Client: Which surface of the target does this binder cover? The target is the transcriptional regulator Spx from Bacillota, and the design is an 84-residue minibinder.

Target sequence: MINLYFHTSDPAKRKMLDWFHDQKIDVQIRNIMQKRLTELEIRHLFLLSDNGSDDLIAVRSKAVQEHVFDKSLTFNQLVIAVYQHPKILKNPIVFNEQSLVTGFSIEDIGVFVPSKQRKRERLSLFGKLYTAEFGKVSGSSSTGTDELLEE

Starting design: MTYEELKREVIKDQEELLREFIEHGMDPEELKREYKKLVRKVLKLAIENDMPVKEGQKAIRILNRFYEILEPLADFFEEERRRR

This is the structural model for those sequences.
């Protein structure tokens, strides 16, 4: 099951939801300003991350400047700060049992595509790289899928 | 627990993973799982010992650099197995 947490309806959050909708992938959405995270849920996010707080903390945000910056917090104190001030977190946060991604990046969110589709994408990329390295010179260019950009 | 103690644990764990990687090989998915176990261990130790975030993140960055070195090697060995 894929969860999407957000505290702000910003362009990254909207692009993330549009992407999952276009992929026909169900997500459970949670506005963490309305249904606040527990301390256990916050610890869980840290443990799912690939790089700890570097993946989760919006270091340039006003909330971080007010409640985290220059305070030399421990991890437990950081959990309490996030519990009290959810805008310390990057936005949005999407995760399942194995993977966590923050912010909108098509390269990063591909981990939520089913494994059979990911194998096809890897084989297709390999085929393109192999053809470029060892194949015949061709004038054809690949046209990517057109995507509508939200303003 | 001090940062130096945590760093020693990280280096010990990296050496064990490197030996396993060299002796038995790992495909990319296997390497990623083992890497995430090490990051999770560091986070659990940092939380249990109420360590400063800055120190725990320093240890995690050591693991991240290690993974960045091994990841391309795992991809290369997987390709070699498929070529026969």
């Amino acid at each position: 099951m894929i969860n999407l947490y957000f505290h702000t309806s910003d362009p990254a959050k909207r692009k993330m939801l549009d992407w999952f909708h276009d992929q026909k992938i169900d997500v459970q959405i949670r506005n963490i300003m309305q249904k606040r995270l527990t301390e256990l849920e916050i610890r869980h996010l840290f443990l799912l991350s690939d790089n700890g707080s570097d993946d989760l903390i919006a270091v340039r945000s006003k909330a971080v400047q007010e409640h985290v910056f220059d305070k030399s917090l421990t991890f437990n104190q950081l959990v309490i700060a996030v519990y009290q001030h959810p805008k310390i977190l990057k936005n949005p946060i999407v995760f399942n049992e194995q993977s966590l991604v923050t912010g909108f990046s098509i390269e990063d969110i591909g981990v939520f595509v089913p494994s059979k589709q990911r194998k096809r994408e890897r084989l297709s990329l390999f085929g393109k790289l192999y053809t470029a390295e060892f194949g015949k010179v061709s004038g054809s260019s690949s046209t990517g899928t057109d995507e509508l950009l939200e303003e | 627990m001090t940062y130096e103690e945590l760093k020693r644990e990280v280096i010990k764990d990296q050496e064990e993973l490197l030996r396993e990687f060299i002796e038995h090989g790992m495909d990319p998915e296997e390497l990623k799982r083992e890497y995430k176990k090490l990051v999770r261990k560091v986070l659990k130790l940092a939380i249990e010992n109420d360590m400063p975030v800055k120190e725990g993140q320093k240890a995690i960055r050591i693991l991240n650099r290690f993974y960045e070195i091994l990841e391309p090697l795992a991809d290369f060995f997987e390709e070699e197995r498929r070529r026969r």

Consultant: It covers two neighbouring stretches of Spx. One runs from the hydrophobic L47 through a polar loop containing D50 and N51 to D54; the other runs from L73 to L78, around F75. The binder meets them with helix 2, helix 3 and the loop between. All structures and binding changes here are computational predictions, with no measurement to confirm them.

Client: What does I60->H do in the binder's helix 3?

Consultant: It is predicted to weaken binding greatly. I60 rests against target N51, whereas the histidine mutant has no reliably modelled position on Spx. A polar ring may fit this spot poorly, but that is an inference.

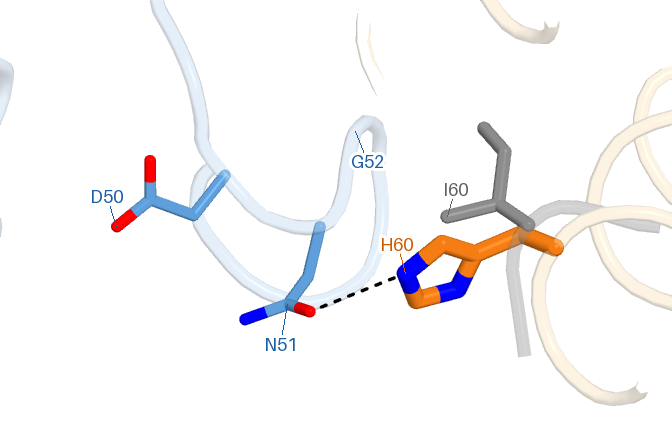
I60->H beside target D50, N51 and G52, with the old side chain gray, the new one orange and target residues blue. Throughout, dashed lines are the polar contacts of just the one model drawn; the description keeps to bonds found in a majority of the models.

Client: And R61->T, next door?

Consultant: Computed binding is about unchanged. R61 forms a salt bridge with target D54, and the short threonine makes no lasting contact, so that charge pair seems dispensable. The starting design stays.

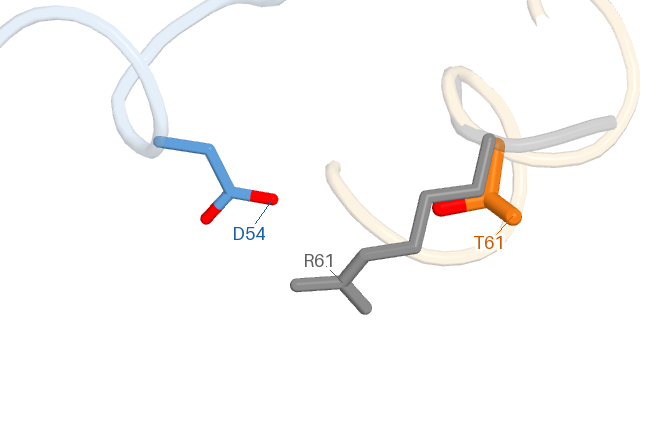
R61->T with target D54.

Client: What about P52->S in the binder's loop?

Consultant: The predicted effect is neutral. Proline and serine both only graze target L73, T74 and F75. Binder Q57 picks up a contact with target F75, to no evident benefit, and P52 is kept.

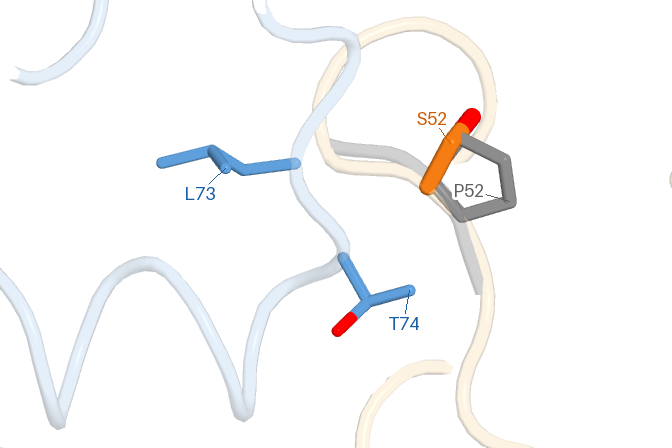
P52->S near target L73 and T74.

Client: Suppose helix 2 takes R40->I and L43->N together.

Consultant: The modelled interface improves, making this mutant the best design so far. I40 lies against target L47, as the arginine does. At binder position 43, leucine's packing against target L47, G52 and F75 gives way to hydrogen bonds with the backbone of target F46, L47 and S49, while the L47 packing remains. An amide suits exposed backbone, which may explain the gain, though neither substitution is tested alone. Elsewhere, binder V39 comes against target D50, while binder K32 and Y35 lose their bonds to it.

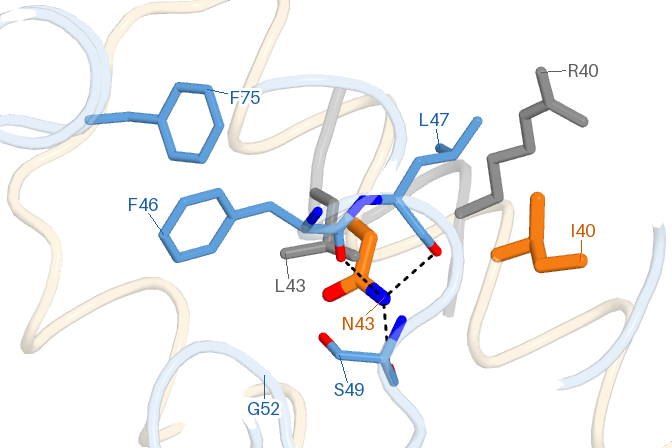
L43->N and R40->I with target F46, L47, S49, G52 and F75.

Client: Building on that, how do I60->R and N64->E fare in helix 3?

Consultant: Computed binding goes down. R60 keeps the contact with target N51 and adds a salt bridge to target D54, but E64 loses the asparagine's hydrogen bond to the backbone of target D50. The binder shifts, and its K36 and N43 lose hydrogen bonds to the target backbone. Glutamate may be unwelcome near this acidic loop, though either substitution could be responsible.

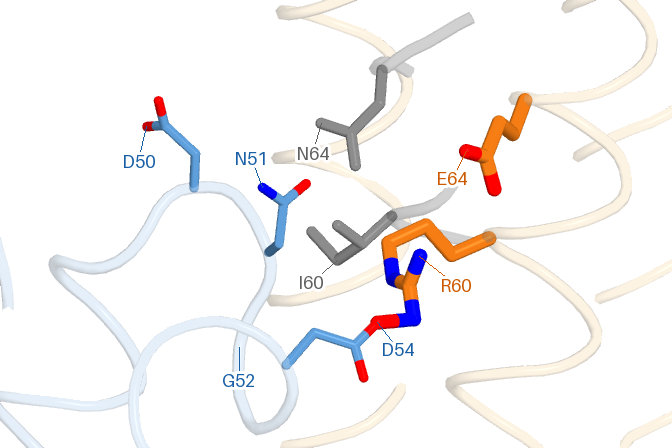
I60->R and N64->E with target D50, N51, G52 and D54.

Client: What happens with K36->Q in helix 2, plus N64->V?

Consultant: The modelled interface deteriorates sharply. K36 hydrogen bonds to the backbone of target L48 and Q98 and pairs with the charge of target D50. Glutamine lacks the positive charge, and valine cannot replace N64's side-chain hydrogen bond. The mutant cannot be placed with confidence, and the two effects cannot be separated.

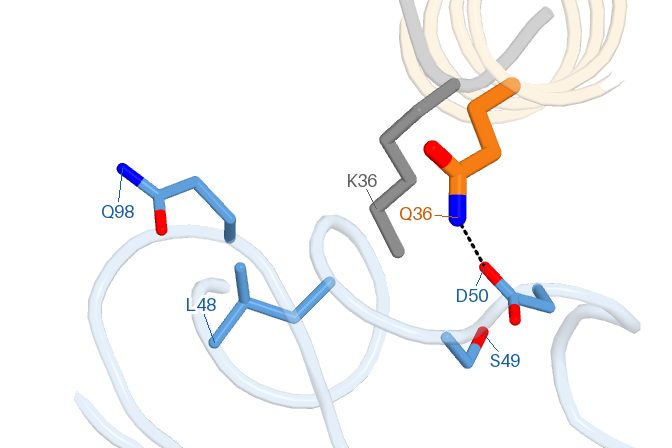
K36->Q with target L48, S49, D50 and Q98.

Client: And V53->A, at the start of helix 3?

Consultant: That is expected to reduce affinity a great deal. Valine nestles against target T74, F75 and L78. Alanine keeps the backbone hydrogen bond to target L73 but packs only against L78, probably leaving hydrophobic space unfilled. Binder N43 also loses its bonds to target L47 and S49.

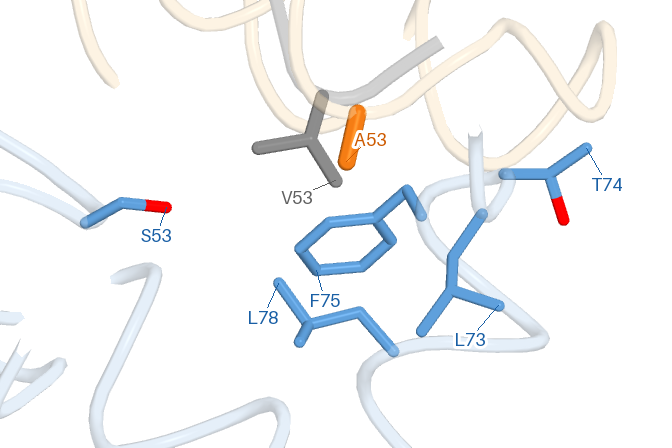
V53->A with target S53, L73, T74, F75 and L78.

Client: How about K36->R with I47->V, both in helix 2?

Consultant: The predicted effect is strongly negative, and no trustworthy arrangement emerges. Arginine keeps the charge, but its broad tip may not fit where lysine meets target L48, D50 and Q98. Valine shortens a side chain that touches target R43, F46, L47 and F75. Either could be the cause.

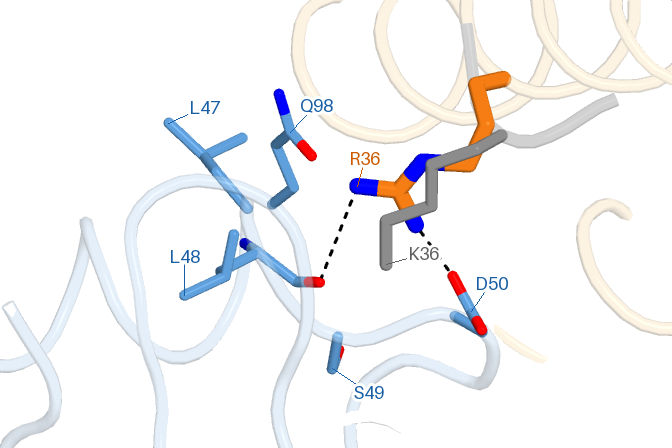
K36->R with target L47, L48, S49, D50 and Q98.

Client: What does V53->L give?

Consultant: Computed binding goes down steeply. Leucine retains valine's contacts and adds packing against target L73, while binder I47 loses target F46 and binder Q57 stops packing against target S53. These small changes hardly explain the size of the drop. Taken with the alanine mutant, it suggests a site particular about size and shape.

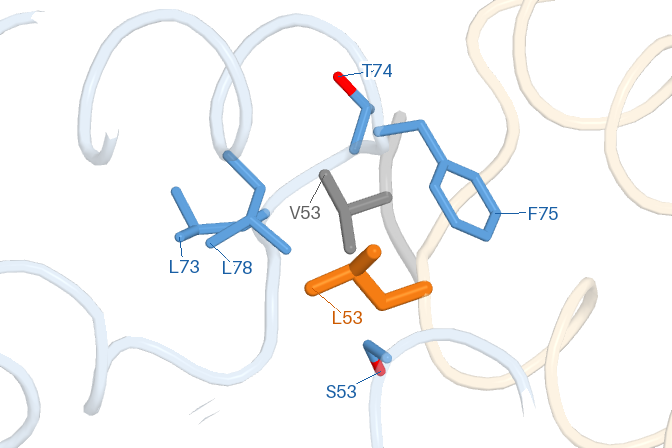
V53->L with target S53, L73, T74, F75 and L78.

Client: And N43->L together with N64->W?

Consultant: The pair is predicted to weaken binding. Leucine touches target L47 and F75 but gives up asparagine's hydrogen bonds to the target backbone. W64 still bonds to the backbone of target D50 and adds a bond to target N51. This fits a useful role for binder N43, although tryptophan's bulk could also contribute.

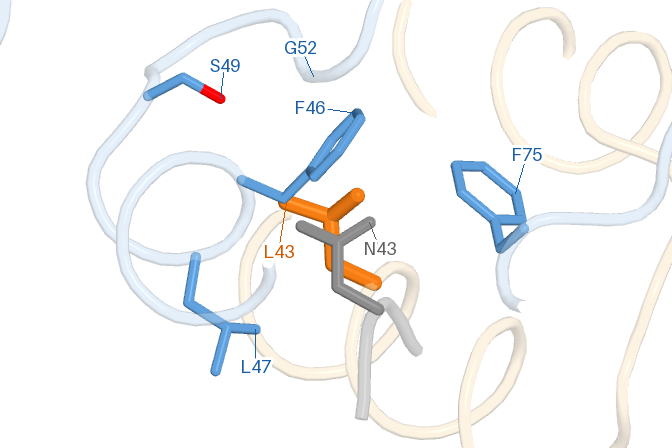
N43->L with target F46, L47, S49, G52 and F75.

Client: What about I40->V alone?

Consultant: The modelled interface deteriorates markedly. Isoleucine sits against target L47, which valine, one carbon smaller, scarcely reaches. Binder K36 also loses its bond to target Q98. Side-chain reach appears to matter here, so I40 stays.

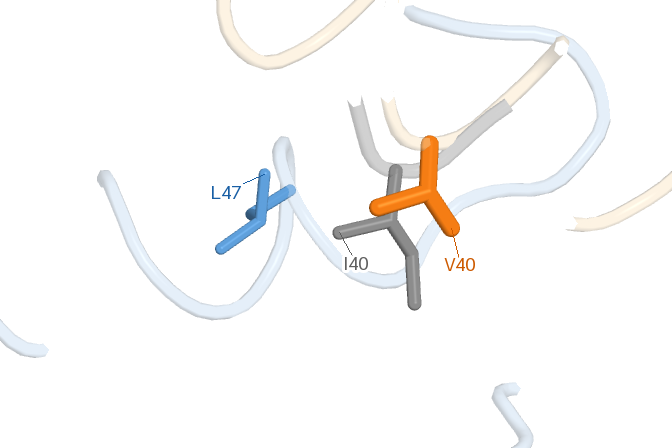
I40->V with target L47.

Client: How does Q57->H in helix 3 compare?

Consultant: Computed binding holds about level. Glutamine hydrogen bonds with target N51, S53 and D54; histidine keeps only the bond to the N51 backbone and leans on D54. The fuller network apparently adds little, but the substitution is not carried forward.

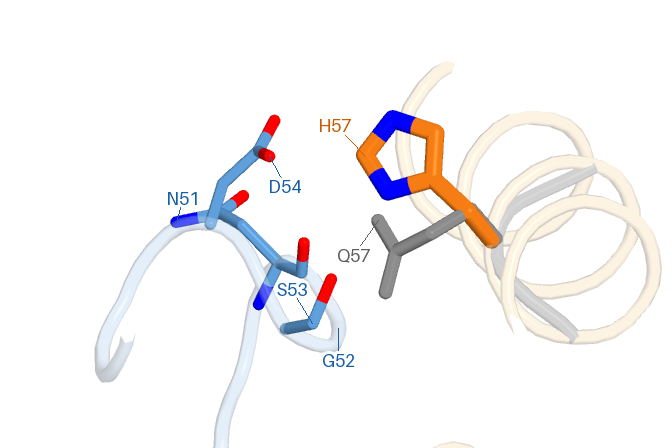
Q57->H with target N51, G52, S53 and D54.

Client: And D50->N, in the binder's own loop?

Consultant: This is expected to enhance affinity, and the mutant becomes the best design so far. Both residues hydrogen bond to target T74 and the backbone of target F75 and N76, and asparagine adds packing against T74. With contacts so similar, one plausible reason is that a neutral amide is easier to withdraw from water than a charged carboxylate.

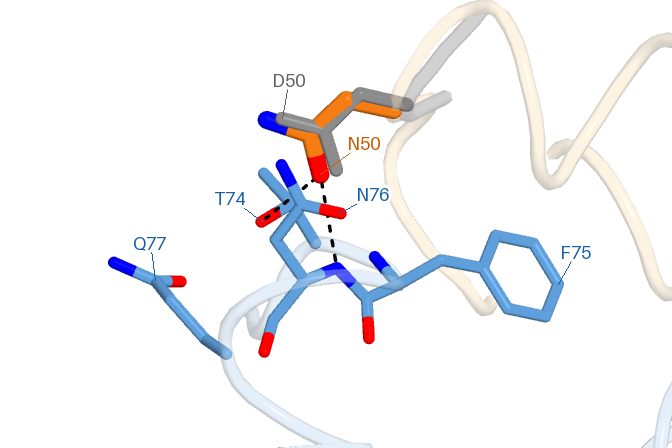
Binder D50->N with target T74, F75, N76 and Q77.

Client: What follows from adding A46->I in helix 2?

Consultant: Computed binding goes up, so I46 joins the best design so far. Like alanine, it touches target F75, presumably offering the ring more hydrophobic surface. Binder N50 and N64 gain hydrogen bonds to target N76 and N51, respectively. Some packing is lost, including binder I40 against target L47 and binder V53 against target F75, so the benefit may reflect a wider adjustment.

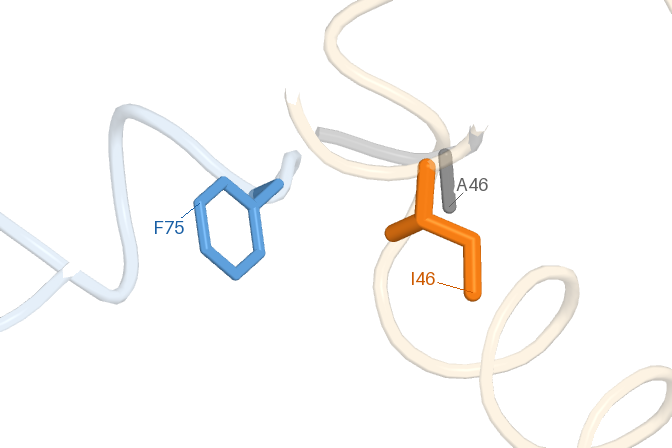
A46->I with target F75, the old binder overlaid on the new pose.

Client: And I60->A?

Consultant: It is predicted to weaken binding severely. The binder adopts a different pose, with A60 against target F75, where I60 lies against target N51. Together with the histidine and arginine mutants, this suggests that isoleucine helps seat helix 3 on the target loop.

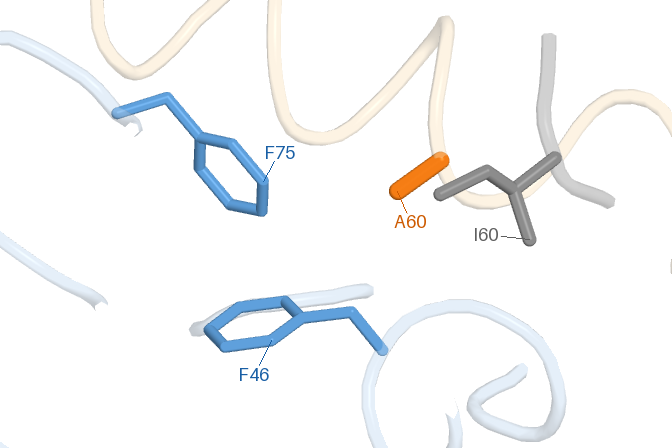
I60->A with target F46 and F75, the old binder overlaid on the new pose.

Client: What does K32->H do in helix 2?

Consultant: The modelled interface is about as good as before. In the best design so far, K32 only brushes target V111, and histidine finds no stable partner. The pose shifts, but this position looks peripheral, and lysine stays.

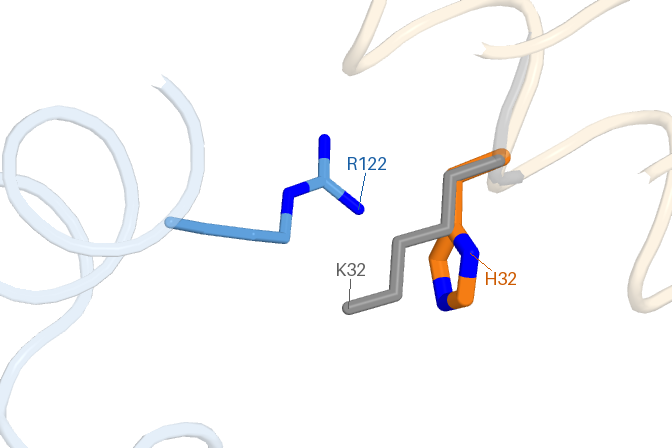
K32->H with target R122, the old binder overlaid on the new pose.

Client: How about Q57->D and E71->L in helix 3?

Consultant: Expected affinity hardly moves, and neither is kept. D57 holds on to target S53, loses the bonds to target N51 and D54, and puts its negative charge near D54. The binder shifts, perhaps accommodating that repulsion. Binder position 71 has no consistent contact with either side chain.

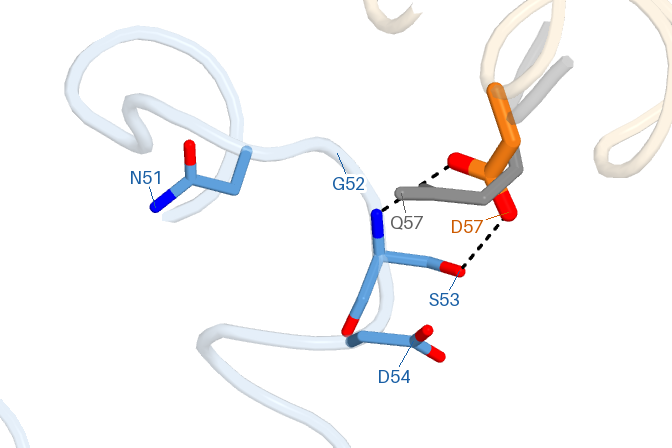
Q57->D with target N51, G52, S53 and D54.

Client: And R61->K?

Consultant: The predicted effect is negligible. Lysine preserves the salt bridge to target D54, while binder Q57 loses its hydrogen bond to that residue. As with threonine, the position seems tolerant, and R61 remains.

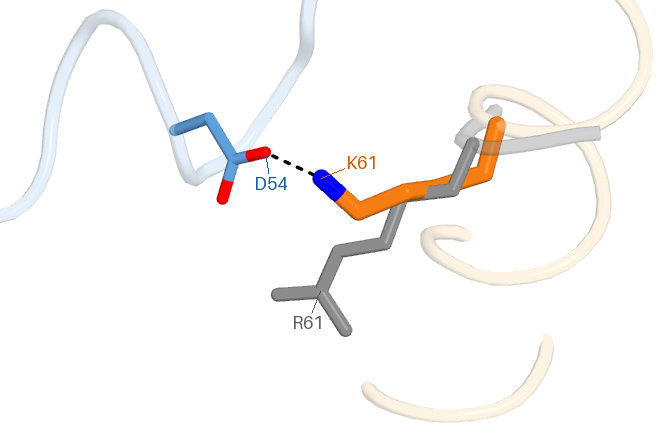
R61->K with target D54.

Client: What about Q14->G in helix 1 with K44->R in helix 2?

Consultant: Computed binding stays much the same, so neither is adopted. Binder position 14 has no steady hold on Spx either way. K44 lies against target L47, which arginine only skims. As the pose shifts, binder I40 regains target L47, while binder Q57 and N64 lose some contacts; these changes may offset each other.

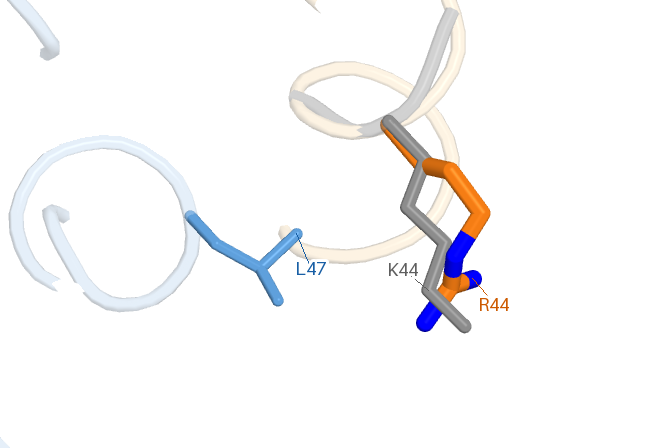
K44->R with target L47, the old binder overlaid on the new pose.

Client: Which design comes out best overall?

Consultant: The one carrying R40->I, L43->N, A46->I and D50->N. It is predicted to bind far better than the start, and its interface is modelled with confidence.

Final design: MTYEELKREVIKDQEELLREFIEHGMDPEELKREYKKLVIKVNKLIIENNMPVKEGQKAIRILNRFYEILEPLADFFEEERRRR

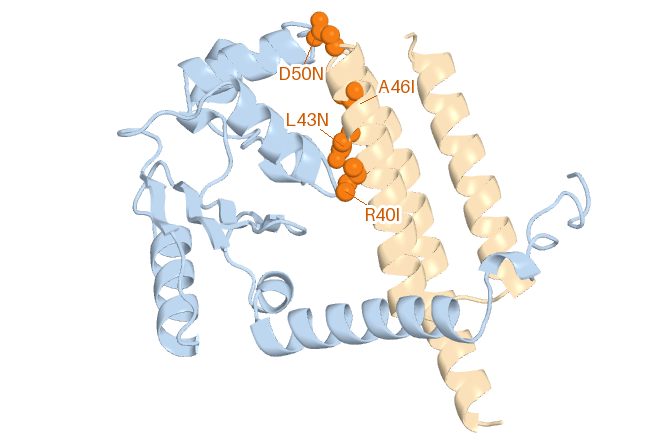
The final complex, with Spx pale blue, the binder pale orange and side chains that differ from the start as orange spheres.

Client: So what does this target want from a binder?

Consultant: The predictions favor closely fitted aliphatic side chains alongside polar groups that bond to the target's backbone. On the binder, that means I46 and I47 against target F75, V53 against target L73, T74 and L78, and I60 against target N51. Isoleucine is also preferred to valine at binder position 40, although its contact with target L47 comes and goes.

Among polar residues, they favor a neutral N50 beside target T74 to N76. They also support N43 along the backbone of target F46, L47 and S49, and K36 and N64 around target D50, but those three binder positions change only in paired substitutions, so their individual worth is less certain.

Binder positions 32, 52, 57 and 61 tolerate the substitutions tried, and charge pairing with target D54 brings little computed benefit. The predictions argue against shrinking binder I40, V53 or I60, enlarging V53 to leucine, or putting histidine at 60. Even a one-carbon difference in a packing side chain can carry a large predicted cost.